The starting design is a 73-residue minibinder that rests its first and third helices against a polymerase nucleotidyl transferase domain-containing protein from Nitrospirota. All structures and binding outcomes here are a model's predictions, not measurements.

Target sequence, possibly one domain of the protein: MDLALTEKEGNLKYFRVNKNSSLFPELKGLIAKSLGLPGALKSVLSAAEAKTAFIYGPYTGNASLPSLDLFVVTDSNHIRKNLDDIEKRFGREIHLLMMNTSEYRAKKKSGERRLKKLLNAKKILLIGRL

Starting binder: SREKMRRAMRTAYEYGKPGIPLLYNASEKTIHRFFEERRDDLAKLLPGLSDEEVDELVFFFAVVTIEYLKENQ

The predicted pose of the binder on its target:
Amino acid sequence: MDLALTEKEGNLKYFRVNKNSSLFPELKGLIAKSLGLPGALKSVLSAAEAKTAFIYGPYTGNASLPSLDLFVVTDSNHIRKNLDDIEKRFGREIHLLMMNTSEYRAKKKSGERRLKKLLNAKKILLIGRL
Amino acid sequence: SREKMRRAMRTAYEYGKPGIPLLYNASEKTIHRFFEERRDDLAKLLPGLSDEEVDELVFFFAVVTIEYLKENQ
């Protein structure tokens, strides 16, 4: 059973996916299980109008870990409750590091060492730009 | 066979699973590179697959991931 269809152009051989394979929806379901948590976090954080948000720390090297570290820049007071709901839904602990927009702007402008290190570390970007 | 490839696909998924969330906001180029970089490790984990079958599986993972992200962003 072919996962891919091969095509030739002159002497070149290249692939395209066989979407009629029964394995296509099966793999898509597995991928959805892995990418569902970042998607849910982005949705909640977008609704809270977060300016910047990303996952950092050991989870970025091993997404099988039971906890993740989340950095959020927001002026919202209600974000923890929505994160608690995500923790229950996905069975993972979320360690939140939060700043308001004024604090973020000031520390970024001053080059505060801890924030600078955090912004240069491996991360999964959810909201905004670095 | 289909069942052989299904088992290979699940083995490859478990190998890649710790890193797949990193692809959430990645470009298509980055997604392809992620799975291509792991090609030789996957070949070692899947001795029953030919080199062509491993290449097909690597490509399949990348495209399915890209398709999922297009539909869900």

The binder's Met9, Ile20, Phe60, Val64 and Tyr68 cover a hydrophobic helical stretch of the target that includes Leu23, Phe24, Leu27, Ile31 and Leu35. Around it, binder Arg6 and Arg10 form salt bridges with target Glu26, while binder Glu67 and Glu71 pair with target Lys19 and Lys28, respectively. This design is the first running best.

## Trial 1: Pro18

The mutation p.Pro18Gly, in helix 1, leaves predicted binding about the same. Glycine gives up the proline's packing against target Asn62 but keeps the hydrogen bond to target Ala63, which joins the two backbones and needs no side chain. The ring seems dispensable, and the mutation is not kept.

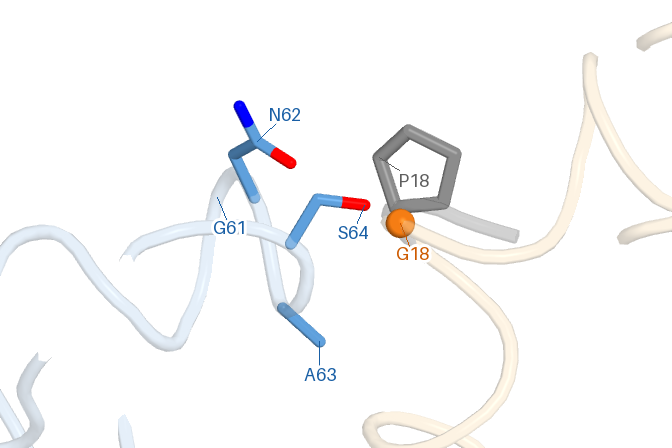
The p.Pro18Gly site, with the old side chain in gray, the new residue in orange and target Gly61, Asn62, Ala63 and Ser64 in blue. In every panel, a dashed line is a polar contact in that particular model; some don't hold up in repeat predictions, and the text doesn't count them.

## Trial 2: Met5 and Phe59

The pair p.Met5Tyr/p.Phe59Ile scores level with the running best and is set aside. In helix 1, Met5 lies against target Leu3 and Leu23, whereas tyrosine only grazes Met1, Asp2 and Leu23. In helix 3, Phe59 spreads over target Ala4, Phe15, Arg16 and Val17, while the smaller isoleucine reaches just Phe15. Binder Arg2 also leaves target Met1. Together, these contacts appear to contribute little.

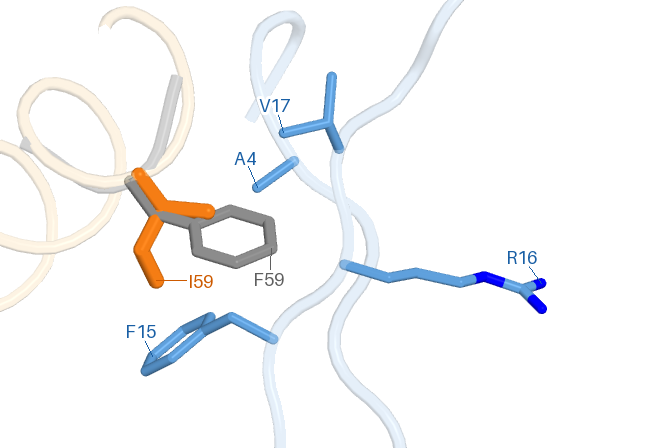
The p.Phe59Ile mutation of this pair, with target Ala4, Phe15, Arg16 and Val17.

## Trial 3: Leu69

In helix 3, p.Leu69Phe is predicted to impair binding. Both side chains touch target Leu35, but with phenylalanine present, the neighboring binder Tyr68 loses its packing against target Lys28. The bulkier ring may disturb its neighbor without finding a new partner of its own. Leucine stays.

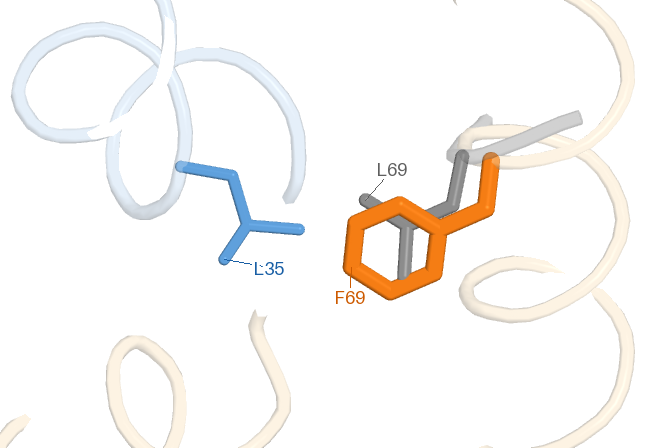
A close view of p.Leu69Phe and target Leu35.

## Trial 4: Phe59

On its own, p.Phe59Ile has a neutral predicted effect and is not adopted. Contact with the target's strands again shrinks to Phe15, while binder Glu67 adds packing against target Lys19. This supports the inference that position 59 does not need a broad aromatic face.

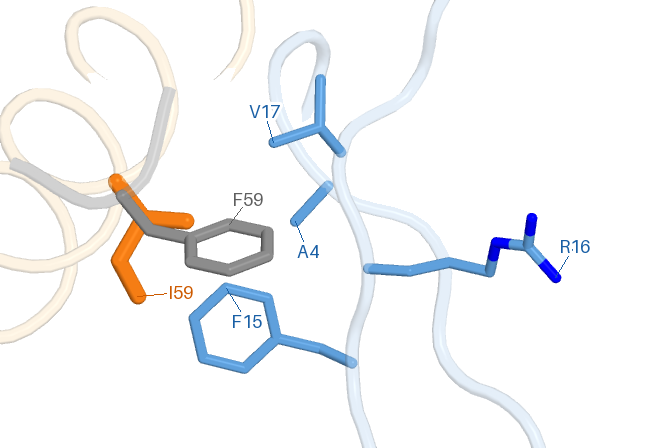
The single mutation p.Phe59Ile beside target Ala4, Phe15, Arg16 and Val17.

## Trial 5: Tyr24

Predicted binding is essentially unchanged by p.Tyr24Ile in helix 1. Tyrosine spans target Leu35, Pro38, Gly39, Lys42 and Leu126, and isoleucine retains only Leu35 and Pro38. Binder Pro18 also parts from target Asn62 and Ala63, and binder Arg2 from target Met1. A new hydrogen bond from binder Asn25 to target Lys42 may offset some of this loss. The starting design remains the running best.

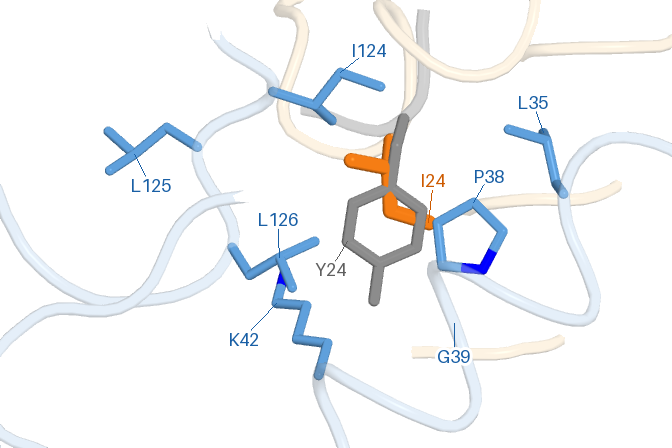
The p.Tyr24Ile site among target residues including Leu35, Pro38, Lys42 and Leu126.

## Trial 6: Lys17

With p.Lys17Ile, in helix 1, predicted binding is weaker, so lysine is retained. It only brushes target Ser34, Ala63 and Ser64, and isoleucine makes no consistent contact. Such light contacts do not explain the result, although a flexible, charged side chain may suit this fairly polar edge better than a branched hydrocarbon.

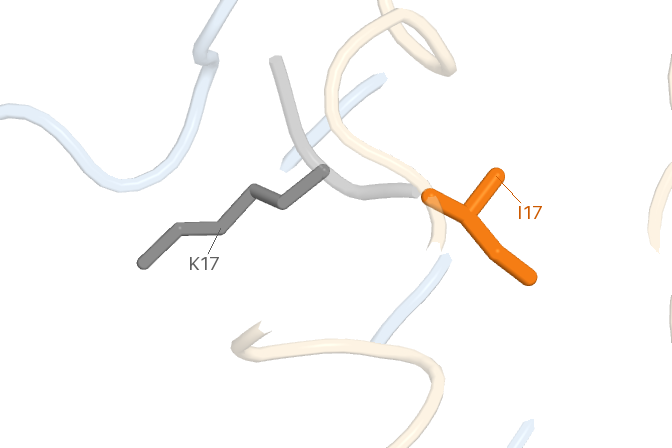
The p.Lys17Ile site, with the old binder laid onto the new pose and no target residue close enough to draw.

## Trial 7: Glu67

Shortening an acidic side chain in helix 3 with p.Glu67Asp makes no appreciable difference to predicted binding. Aspartate preserves the salt bridge to target Lys19, adds one to Lys28 and touches target Phe24. Extra salt bridges need not help, perhaps because pairing charges costs them favorable contact with water. The mutation is dropped.

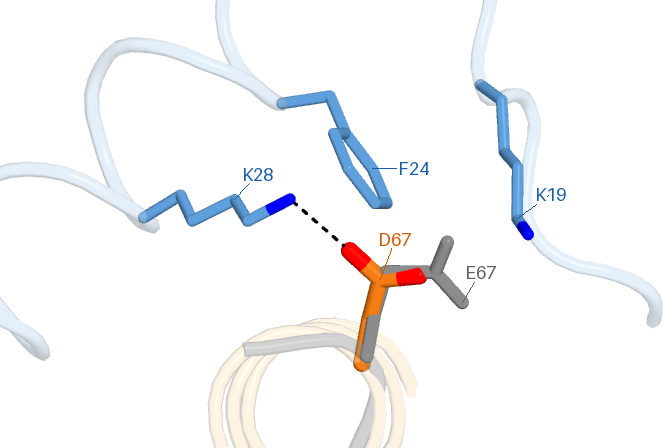
The p.Glu67Asp mutation with target Lys19, Phe24 and Lys28.

## Trial 8: Val63

The helix 3 mutation p.Val63Ala scores about even with the running best. Alanine still reaches target Val17, and binder Glu56 gains hydrogen bonds to the backbone of target Leu3 and Ala4. Either a methyl group suffices here or the new bonds make up for the lost bulk. Valine is carried forward.

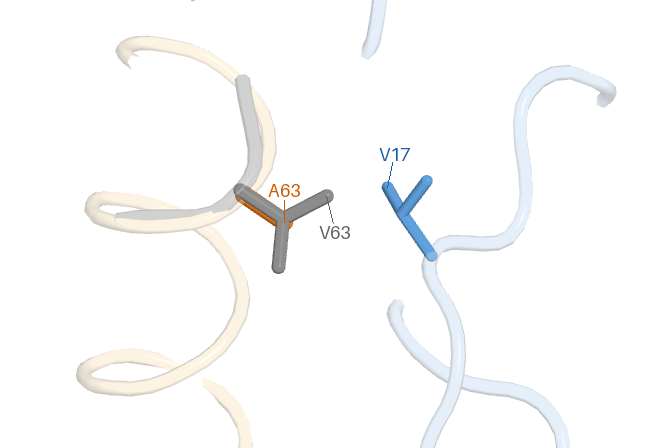
The p.Val63Ala site facing target Val17.

## Trial 9: Arg2

Reversing a charge at the start of helix 1 with p.Arg2Glu is predicted to leave the complex about as stable as before. Arginine's packing against target Met1 gives way to a hydrogen bond from glutamate to target Ser22. The position seems to tolerate either charge, and arginine remains.

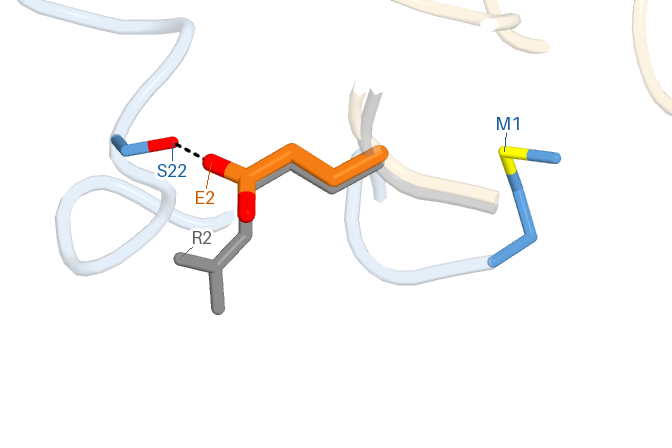
The p.Arg2Glu mutation near target Met1 and Ser22.

## Trial 10: Phe60

For p.Phe60Tyr in helix 3, the predicted effect is negligible. The ring stays among target Leu3, Val17, Phe24 and Leu27, and tyrosine adds hydrogen bonds to the backbone of target Asn18 and Phe24. It loses target Leu23, however, and binder Tyr68 loses target Lys28. These losses and the cost of burying a hydroxyl may cancel the gain. The mutation is not kept.

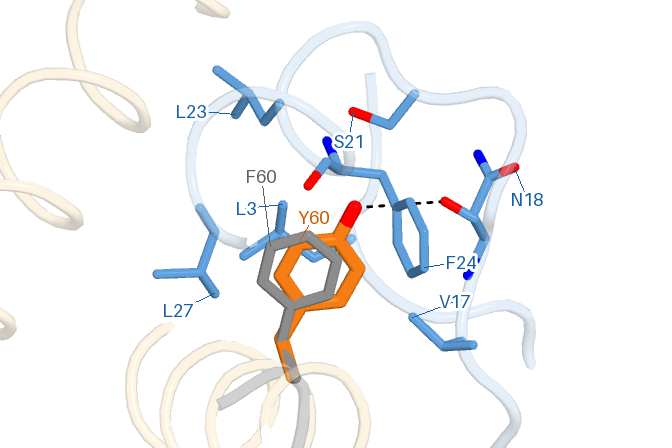
The p.Phe60Tyr site with target Leu3, Val17, Asn18, Ser21, Leu23, Phe24 and Leu27.

## Trial 11: Met9 and Tyr24

Combining two helix 1 mutations, p.Met9Ser/p.Tyr24Ile, leaves predicted binding roughly where it was. Methionine touches target Leu23, Glu26 and Leu27, but serine touches only Leu27, and isoleucine again keeps just target Leu35 and Pro38. Binder Pro18 loses its contacts, and binder Leu22 leaves target Thr60. In possible compensation, binder Asn25 hydrogen-bonds to target Lys42 and binder Phe61 meets target Ile31. Neither mutation is carried forward.

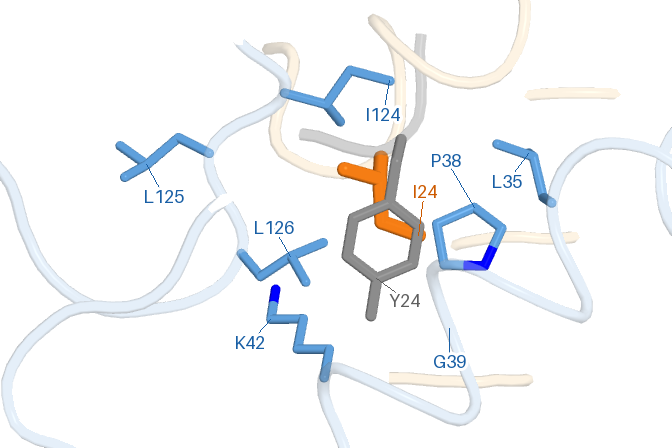
The p.Tyr24Ile mutation of this pair, with target residues including Leu35, Pro38 and Lys42.

## Trial 12: Met5 and Phe59

The pair p.Met5Arg/p.Phe59Asp is predicted to improve binding and becomes the running best. Arginine keeps methionine's contact with target Leu3 but not Leu23, and aspartate abandons the ring's strand contacts, merely skimming target Val17. Elsewhere, binder Tyr13, Phe60 and Val63 gain packing against target Ile31, Ser21 and Phe24, respectively. Binder Arg2 loses target Met1, and binder Asn25 loses its hydrogen bond to the backbone of target Leu125.

The binder may be settling more closely onto the central helical stretch, and a positive charge may suit the vicinity of target Asp2. Neither mutation is tested alone, so the credit belongs to the pair.

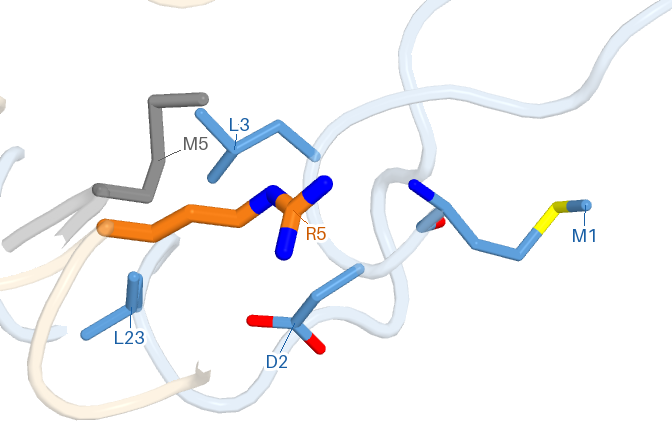
The p.Met5Arg mutation of this pair, with target Met1, Asp2, Leu3 and Leu23.

## Trial 13: Val64

In helix 3, p.Val64Trp is predicted to destabilize the complex severely and is rejected. Valine nestles among target Phe24, Leu27 and Lys28 at the center of the interface. With tryptophan, the binder cannot be placed reliably, so its new contacts are unknown. A likely explanation is that the large indole has no room here.

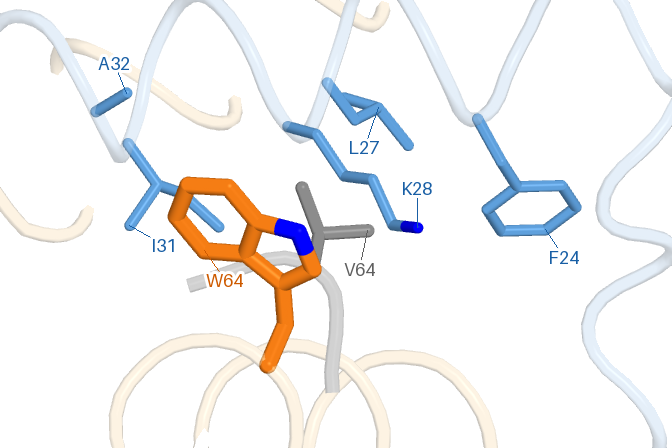
The p.Val64Trp site with target Phe24, Leu27, Lys28, Ile31 and Ala32.

## Trial 14: Leu22 and Tyr24

The helix 1 pair p.Leu22Trp/p.Tyr24Trp scores far below the running best. Trp22 keeps target Thr60 and Lys122 and bonds to the Thr60 backbone, but loses Ile124. Trp24 holds target Pro38, Gly39, Lys42 and Ile124 but loses Leu35 and Leu126.

The changes spread, as binder Arg6, Ile20 and Phe60 lose packing against target Leu23, Ile31 and Ser21, respectively. Binder Asn25 regains its bond to target Leu125 and binder Leu49 reaches target Met1, but these do not compensate. The added bulk may shift the binder off its central contacts, though neither tryptophan can be blamed individually. Both are discarded.

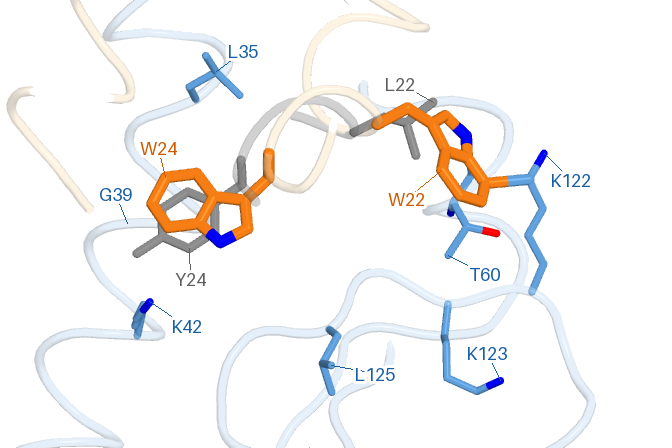
The p.Leu22Trp/p.Tyr24Trp pair with target residues including Leu35, Lys42, Thr60 and Lys122.

## Trial 15: Tyr24

Predicted binding is stronger with p.Tyr24Phe, which joins the running best. The ring keeps target Pro38, Gly39, Lys42, Ile124 and Leu126, losing Leu35. No new contact accounts for the gain, but this largely nonpolar site may prefer a ring without a hydroxyl. Isoleucine also lacks that group yet covers less of the site, which could explain its neutral results on the starting design.

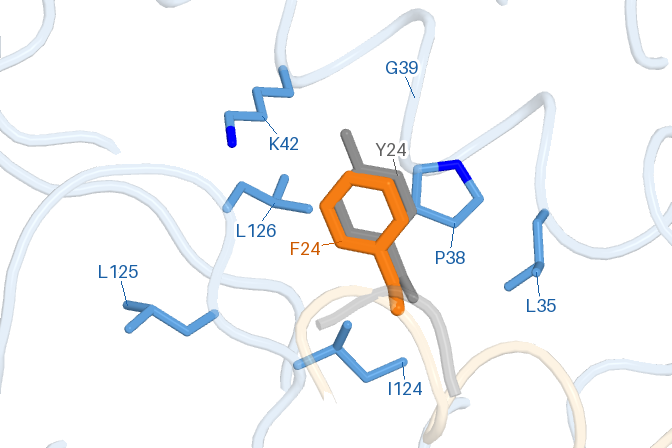
The p.Tyr24Phe site with target residues including Pro38, Gly39, Lys42, Ile124 and Leu126.

## Trial 16: Ser27

The predicted effect of p.Ser27Asp, in the loop after helix 1, is positive, and the mutation is kept. Neither serine nor aspartate makes lasting contact with the target. Nearby, binder Pro21 gains packing against target Ser34, and binder Phe24 now reaches target Leu35. Aspartate may act indirectly by adjusting the loop, but the contacts do not establish how.

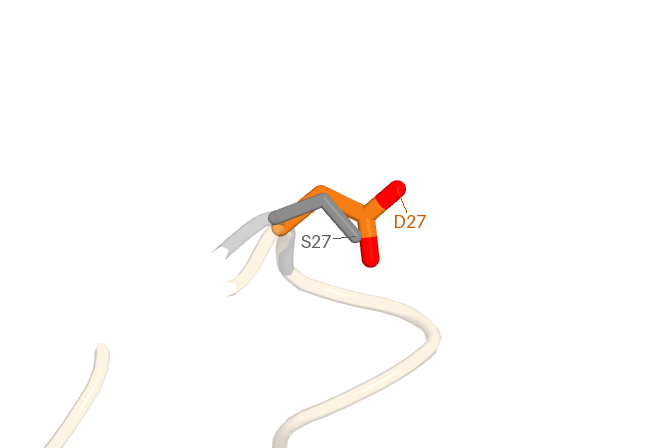
The p.Ser27Asp site, with no target residue near enough to be shown.

The overall best design carries p.Met5Arg/p.Tyr24Phe/p.Ser27Asp/p.Phe59Asp. Its predicted binding is far stronger than that of the starting design, and its interface is modelled with confidence.

Final binder: SREKRRRAMRTAYEYGKPGIPLLFNADEKTIHRFFEERRDDLAKLLPGLSDEEVDELVDFFAVVTIEYLKENQ

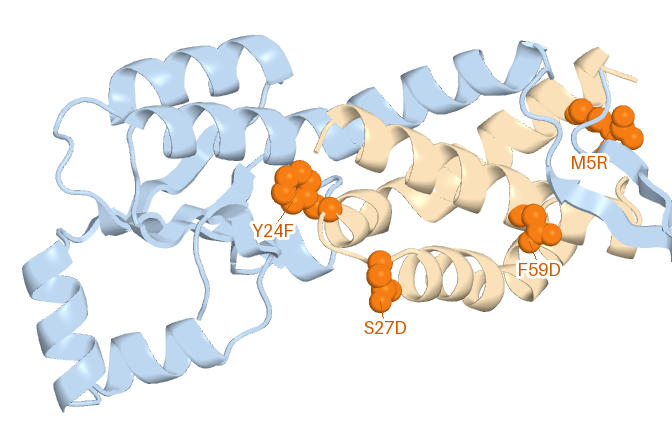
The whole final complex, with the target in pale blue, the binder in pale orange and the side chains that differ from the start as orange spheres.

Against this target, the predictions favor a hydrophobic center built from binder Met9, Tyr13, Ile20, Phe60, Phe61, Val64, Tyr68 and Leu69, covering the target from Leu23 to Leu35. Position 64 does better with compact valine than with tryptophan, and position 69 with leucine than with phenylalanine. Beside this center, binder Leu22 meets target Thr60, Lys122 and Ile124, and phenylalanine is the preferred side chain among those tried at binder position 24.

Around the rim, the favored design pairs opposite charges: binder Arg6 and Arg10 with target Glu26, binder Glu67 and Glu71 with the target's Lys19 and Lys28 patch, and, in the final model, binder Arg5 with target Asp2. The predictions favor Arg5 together with Asp59, along with aspartate at 27 and lysine at 17, even though the last three hardly touch the target, if at all. They disfavor isoleucine at 17, phenylalanine at 69 and, most strongly, tryptophan at 64 or at 22 and 24 together.